The target is a lipocalin-like domain-containing protein from Rachicladosporium.

Target sequence: MADLWKTHGSAVVGLWKCISFEIQDVNDAKQILGYPMGSDPLARVQVSPSGYLSAHLATPKTASASKDSDTVPVAETVLTGYCGYLTMFKDAEGLGWKTKVDIGSDRHPVGGFEERRLRYWEEGGKNFMELSPAREFPLPDGKMGKGVLIWEKIE

Starting minibinder sequence: MDKKSKFLLELLYGIEAISKQSGVSVDKLEDWATEFIDKSGLMDDPVDYEIAKFYVRRVVKMQ

Modelled complex:
């Protein structure tokens, strides 16, 4: 039986740079509700040939320097991240993966899981991946949002 | 320490920065972050911290 790693692994192995992090309206993906990490998010994901994932996110200590002109952070950057082996899954909503956390900056290493939704494509000779949390959340104004992160393979 | 309390502690620096820029007290911002966690269940990864801060900043703007 072919597993999902055999089918998709070569496309996701590599070093990935986050190029955007948007909150989109769940009911209208064209409507961008905001940019939690501003216009230039600082994050990396690396996936080894065996499926070992490392993720690093540099989070500023001040309000994001988003496209919102009311925020001008002079940030002391906080580094967060996690690593562990990923396992792919597919259901009616598409392809995803779960990473069993070996080490993480924000949790005791008791073997929690980080679940993501995944798609990848090629455009203009570059390789891109959406790798986003599989969760929706309410916003204060009553809209439902989802986080969408786009990554570009750089090695 | 339980997962929710750890998440709020990890948010403290972001909440302090929002407080300095907005003039809203840290206590009030923590209440709104708690509201977000209670409504969303998001408290498991680094992306959740950024979303929580985004939520709190949006509440500040609605004041």

All structures, and all gains, losses and ties in binding, are computed rather than measured.

## Variant 1: K53R

Binder K53, in helix 3, only grazes target T59 and P60. In a word, the predicted effect of K53R is neutral. The arginine reaches target V72, while binder R57 trades its hydrogen bond to the backbone of target P36 for one to that of S69. Exchanging long, positive side chains here seems to matter little, and the starting sequence remains the working design.

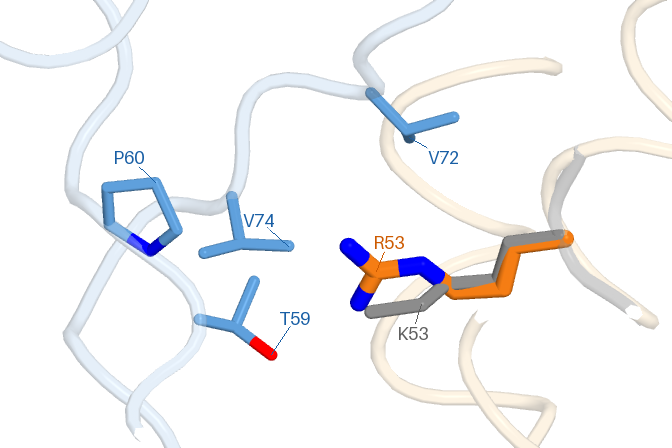
K53R near target T59, P60, V72 and V74, with the old side chain gray, the new one orange and target residues blue. These views use one predicted model apiece and draw its polar contacts as dashes; the discussion ignores those that don't recur across predictions.

## Variant 2: R58Q

Binder R58, further along helix 3, hydrogen-bonds to the backbone of target L33 and rests against P140. With R58Q in place, the target is predicted to be engaged about as well as before. Glutamine keeps the P140 contact without the hydrogen bond, suggesting that this bond and the positive charge are dispensable. The replacement is not kept.

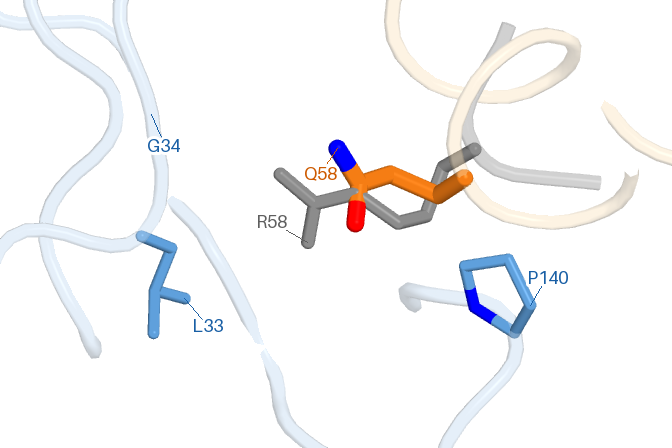
R58Q beside target L33, G34 and P140.

## Variant 3: F36V+Y55I+R57M+R58Y

Binder F36 touches target F137, and binder Y55 lies against L139 and P140. The two arginines bond to the target backbone at P36 and L33. Changed at all four positions, the binder is expected to bind less strongly than the working design.

Binder Y58 gains a hydrogen bond to target D141, but V36 has no steady contact, I55 shifts to F137, and M57 retains only its packing against A63. Shrinking two aromatic residues may leave the target's hydrophobic surface poorly covered, although no single replacement can be blamed.

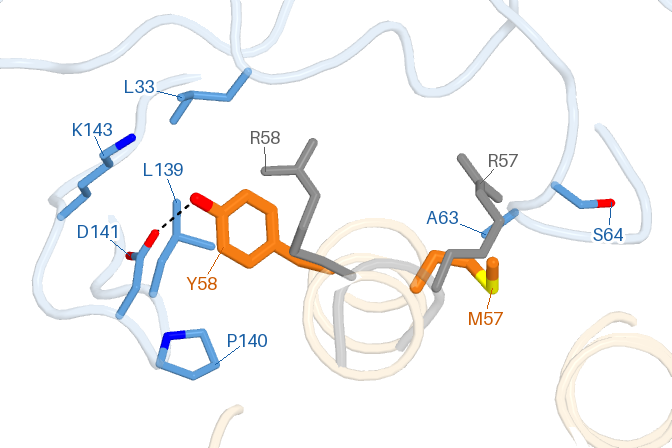
R58Y and R57M near target L33, A63, L139, P140 and D141.

## Variant 4: L42F+D48P+Y49W+K61R

Binder L42 contacts target R135 and F137, and binder D48 forms a salt bridge with R135. Binder Y49 just brushes target D106, as K61 does D68 and D70. Together, these replacements sharply reduce predicted binding, and the binder cannot be placed reliably. Proline is a plausible culprit, since it removes the salt bridge and can distort helix 3, but its effect is not isolated.

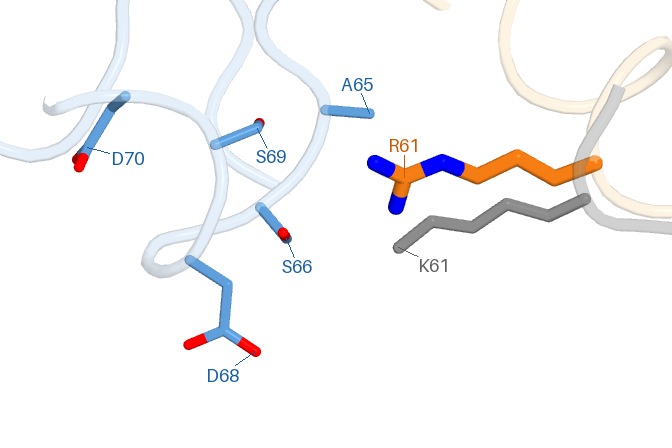
K61R near target S66, D68, S69 and D70.

## Variant 5: R58W

R58W replaces the binder arginine that touches target L33 and P140. Predicted affinity stays near that of the working design. Tryptophan spreads across target L33, L139, P140 and D141, while the arginine's hydrogen bond disappears, as does that between binder R57 and target P36. With glutamine also tolerated, position 58 appears permissive, and added bulk brings no net benefit. The working design is unchanged.

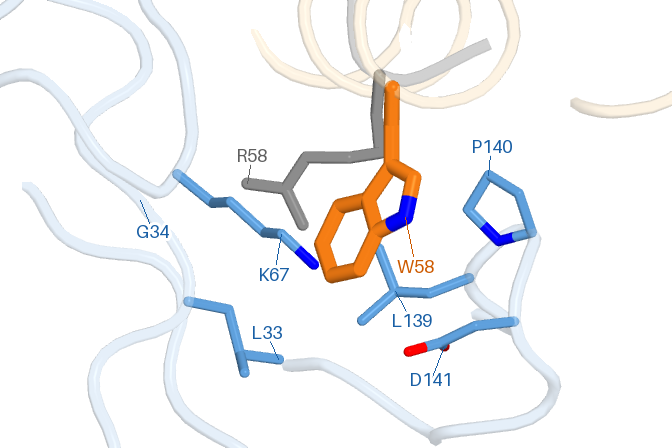
R58W among target L33, L139, P140 and D141.

## Variant 6: K39D+D44S+I51S+K61R

Binder K39 leans on target P138, D44 pairs with target R135, and I51 sits against target F21 and F137. Binder K61 is scarcely in contact. The modelled outcome of replacing all four is much worse, with no dependable binding arrangement. Putting a small, polar serine against two phenylalanines while also removing a salt bridge could explain this, though the contributions cannot be separated.

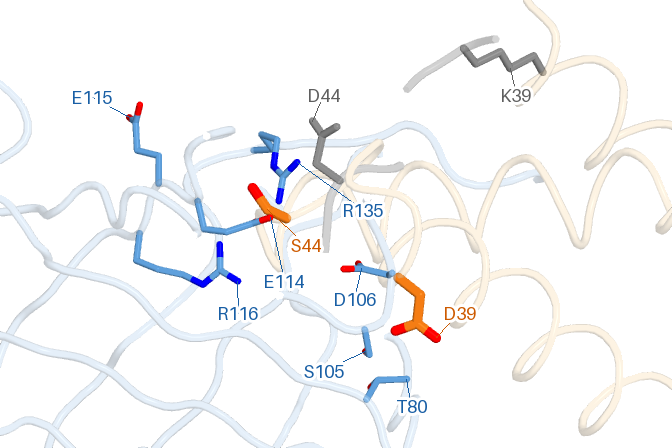
D44S and K39D, laid onto the earlier design's pose, near target D106, E114, R116 and R135.

## Variant 7: D45Q+V59S

Binder D45, in the loop before helix 3, forms salt bridges with target R116 and R135 despite lying close to the acidic E114. Binder V59 touches target P140. With both replaced, modelled engagement is poorer than for the working design.

Glutamine offers only a hydrogen bond to target R116, and serine still meets P140. The lost salt bridges may outweigh any relief of repulsion from E114, but the more polar residue at 59 could also contribute.

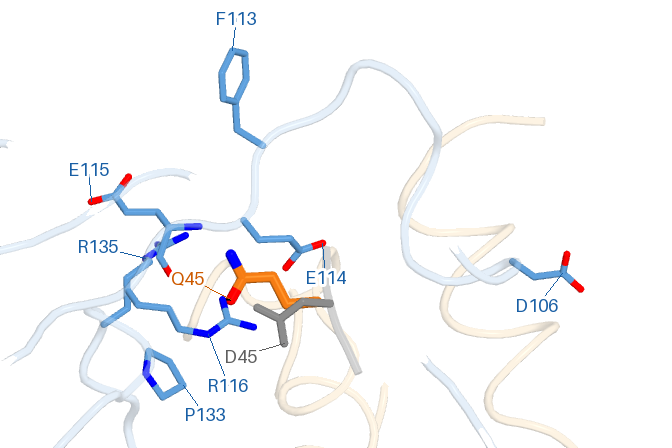
D45Q near target E114, R116 and R135.

## Variant 8: K39I+I51L

Binder K39 contacts target P138, and binder I51 contacts target F21 and F137. Given K39I+I51L, the binder is predicted to hold the target less tightly. Both new residues keep the same partners, and although binder P46 loses target Y82, that also happens in neutral variants. The contacts therefore do not explain the decline.

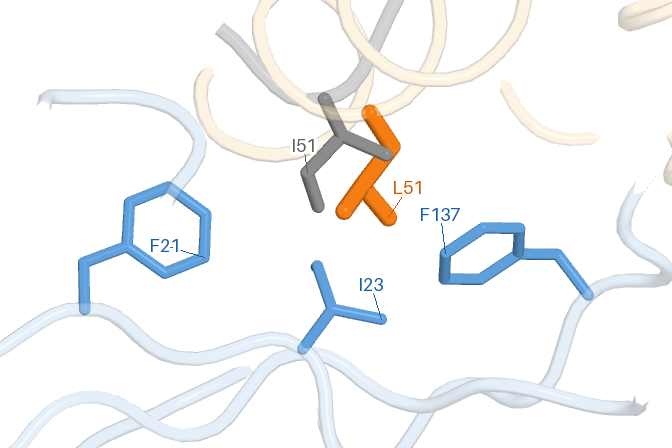
I51L against target F21, I23 and F137.

## Variant 9: K3E+K53R

Binder K3, in helix 1, has no stable target contact, and K53 lies at the fringe of target T59 and P60. This pair leaves predicted binding essentially unaltered. Binder E3 makes a backbone hydrogen bond with target R107, and R53 again reaches V72. As K53R alone is neutral, the charge reversal seems to add little, and neither replacement is kept.

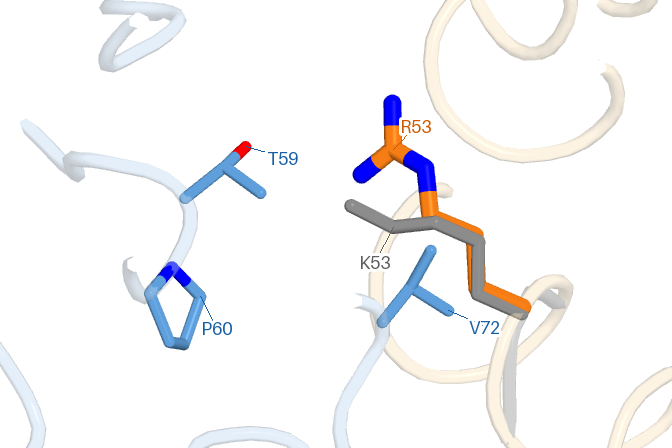
K53R beside target T59, P60 and V72.

## Variant 10: Y49R

Binder Y49, early in helix 3, makes only glancing contact with target D106. After Y49R, predicted affinity improves, and this variant becomes the working design.

The arginine hydrogen-bonds to target T80, and its positive charge probably suits the nearby D106. The binder also shifts on the target. Its N-terminal end gains a salt bridge from D2 to target R135 and a contact from S5 to P138, while binder F36 and K39 leave target F137 and P138. The gain may owe as much to this repositioning as to the new bond.

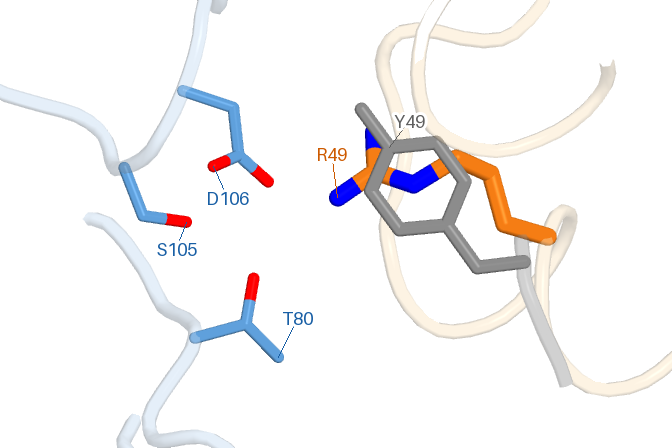
Y49R near target T80, S105 and D106.

## Variant 11: V47I+R58L

In the shifted arrangement, binder V47 touches target F21 and P133. Binder R58 bonds to the backbone of target L33 and contacts L139, but lies near the like-charged K143. The prediction for V47I+R58L is, in short, better, and both are carried forward.

Isoleucine extends to target L57, R116 and L149, apparently filling a largely hydrophobic site more fully. Leucine keeps the L139 contact without placing a charge near K143. Either could account for the gain, which comes despite binder R49 losing its bond to target T80.

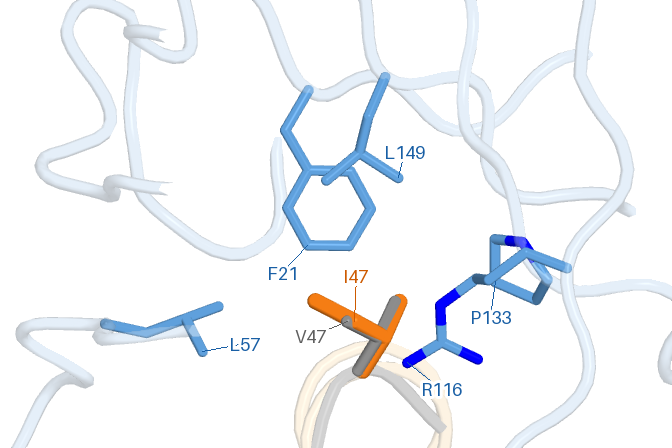
V47I among target F21, L57, R116, P133 and L149.

## Variant 12: E16D+K39P+D48E+R49Q

Binder E16 rests on target P140, and K39 is marginally in contact with target R107. Binder D48 and R49 form salt bridges with target R135 and D106, respectively. With these four replacements, the target is predicted to be engaged far less well, and no reliable pose emerges. Possible causes include a proline in helix 2, a longer acid at 48 and the lost charge at 49.

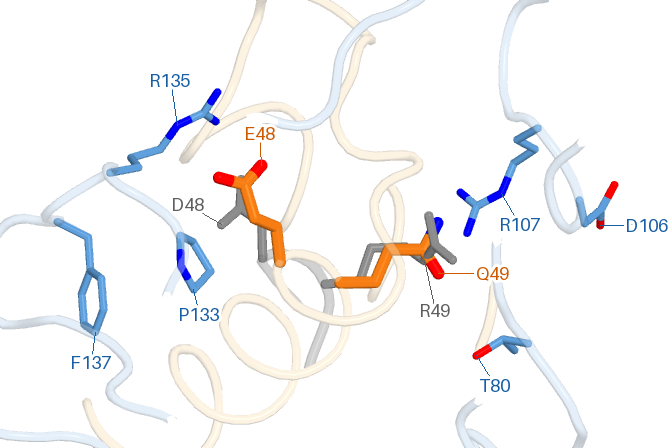
D48E and R49Q near target T80, D106, R135 and F137.

## Variant 13: E16M+E30R+T34W+F36H

Binder E16 contacts target P140, and E30 contacts target A63. Neither T34 nor F36, both in the binder's helix 2, now touches the target consistently. So modified, the binder is expected to bind more strongly, and all four replacements enter the working design.

Binder W34 lies across target P60, T62, A63 and S66, while M16 and R30 keep their predecessors' partners and H36 makes no steady contact. Elsewhere, binder S5 hydrogen-bonds to target R135, and R49 regains T80. The surface newly covered by tryptophan is an appealing explanation, but T34W is not tested alone.

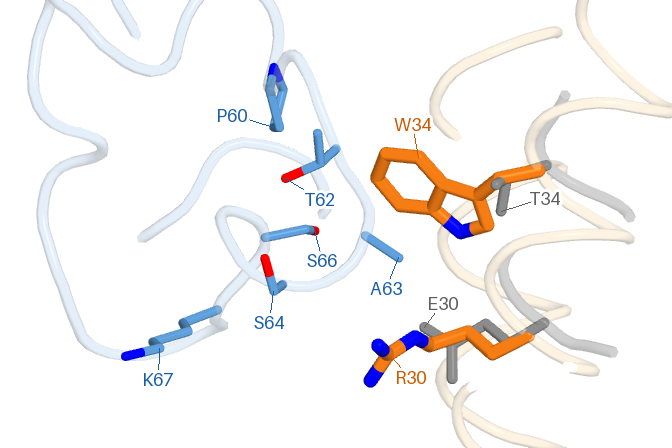
T34W and E30R near target P60, T62, A63 and S66.

## Variant 14: R49E

Binder R49 now combines a hydrogen bond to target T80 with a salt bridge to D106. In this binder, R49E greatly reduces predicted binding and leaves the pose uncertain. Glutamate would put a negative charge beside D106, likely turning attraction into repulsion. Together with Y49R, this single replacement points to a preference for positive charge here.

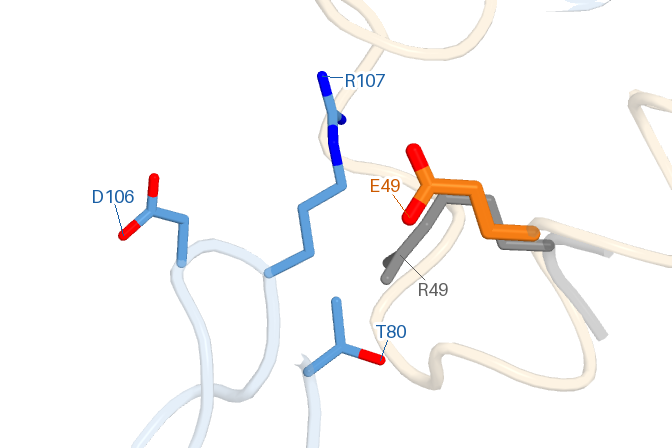
R49E near target T80, D106 and R107.

## Variant 15: D2Q+R30Y

Binder D2 forms a salt bridge with target R135, and binder R30 touches target A63. Predicted affinity for D2Q+R30Y falls far below that of the working design, and no trustworthy pose is found. Neutralising D2 may release the binder's N-terminal end from R135, though a poorly accommodated tyrosine at 30 is also possible.

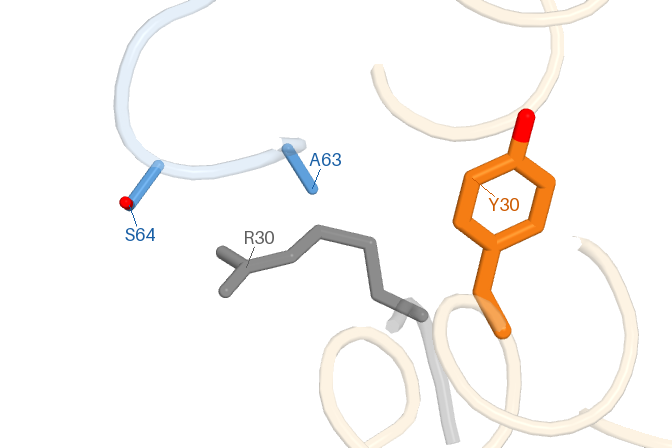
R30Y, laid onto the earlier design's pose, near target A63 and S64.

## Variant 16: D48F

Binder D48 now sits against target R135 and F137, though without its earlier salt bridge. The computed verdict on D48F is much worse. Phenylalanine finds no steady partner, binder K4 loses target R135 and F137, and binder S5 loses its bond to R135. A bulky ring may not fit where helices 1 and 3 converge on these target residues.

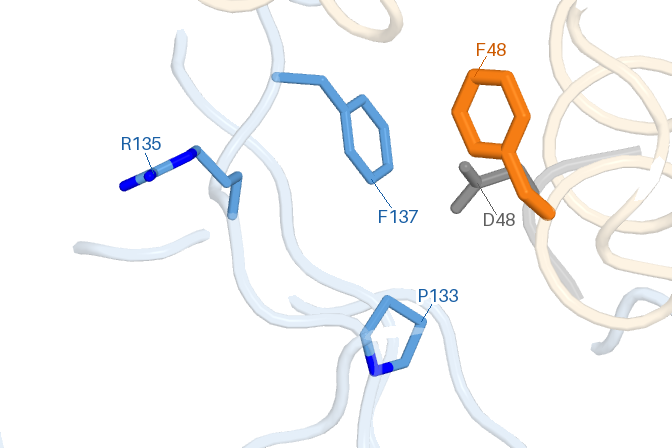
D48F near target P133, R135 and F137.

## Variant 17: D48R

D48R reverses the charge of the same binder residue beside target R135 and F137. With arginine in place, predicted engagement is far poorer than for the working design. The new side chain touches target P133 instead, and the same K4 and S5 contacts vanish. Repulsion from R135 may contribute, but the similar result with phenylalanine suggests that added size or loss of the acid is the common problem.

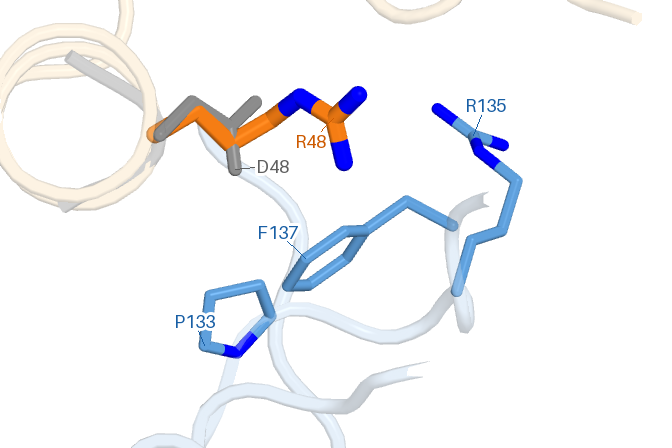
D48R near target P133, R135 and F137.

## Variant 18: L8F+D48Q

Binder L8 lies against target F137, and binder D48 against both R135 and F137. Carrying L8F+D48Q, the binder is predicted to bind much less strongly. Binder F8 has no stable contact, Q48 meets target P133, and the K4 and S5 contacts are lost once more. L8F may share responsibility, but the recurring pattern suggests that a short, acidic residue at 48 helps seat helix 1.

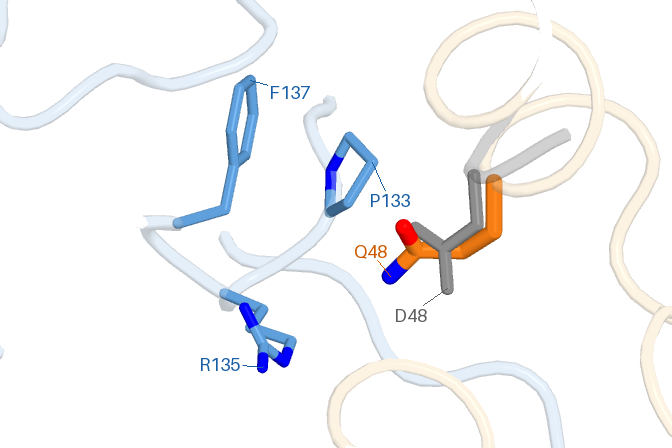
D48Q near target P133, R135 and F137.

## The resulting design and the target's preferences

The best design overall is variant 13, which carries E16M+E30R+T34W+F36H+V47I+Y49R+R58L. It is predicted to bind far better than the starting minibinder, with a confidently modelled interface.

Final sequence: MDKKSKFLLELLYGIMAISKQSGVSVDKLRDWAWEHIDKSGLMDDPIDREIAKFYVRLVVKMQ

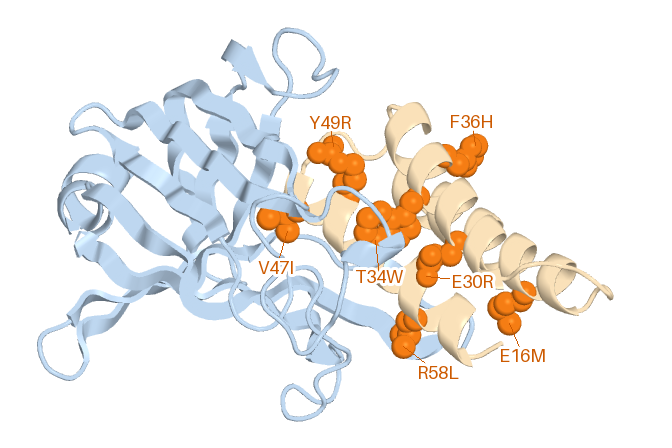
The final complex, with the target pale blue, the binder pale orange and side chains that differ from the start as orange spheres.

The predictions favor a hydrophobic face on binder helix 3, with I47, I51, F54 and Y55 covering target F21, I23, P133, F137, L139 and L149. Helix 1 adds nonpolar contacts along target F137 to P140, and a large aromatic residue at binder position 34 covers the stretch from target P60 to S66. Support for these choices comes from modelled contacts and combined replacements.

The firmest preferences, backed by single replacements, are arginine at binder position 49, facing target T80 and D106, and aspartate at 48, beside target R135 and F137. Acidic residues at binder positions 2 and 45, paired with target R135 and R116, also appear worth keeping. Position 53 accepts lysine or arginine, and position 58 tolerates varied side chains.

The predictions disfavor a negative charge at 49 and a bulky or positive residue at 48. More tentatively, they argue against prolines in the helices, smaller or more polar residues on the hydrophobic face, and neutralising the acids that face the target's arginines.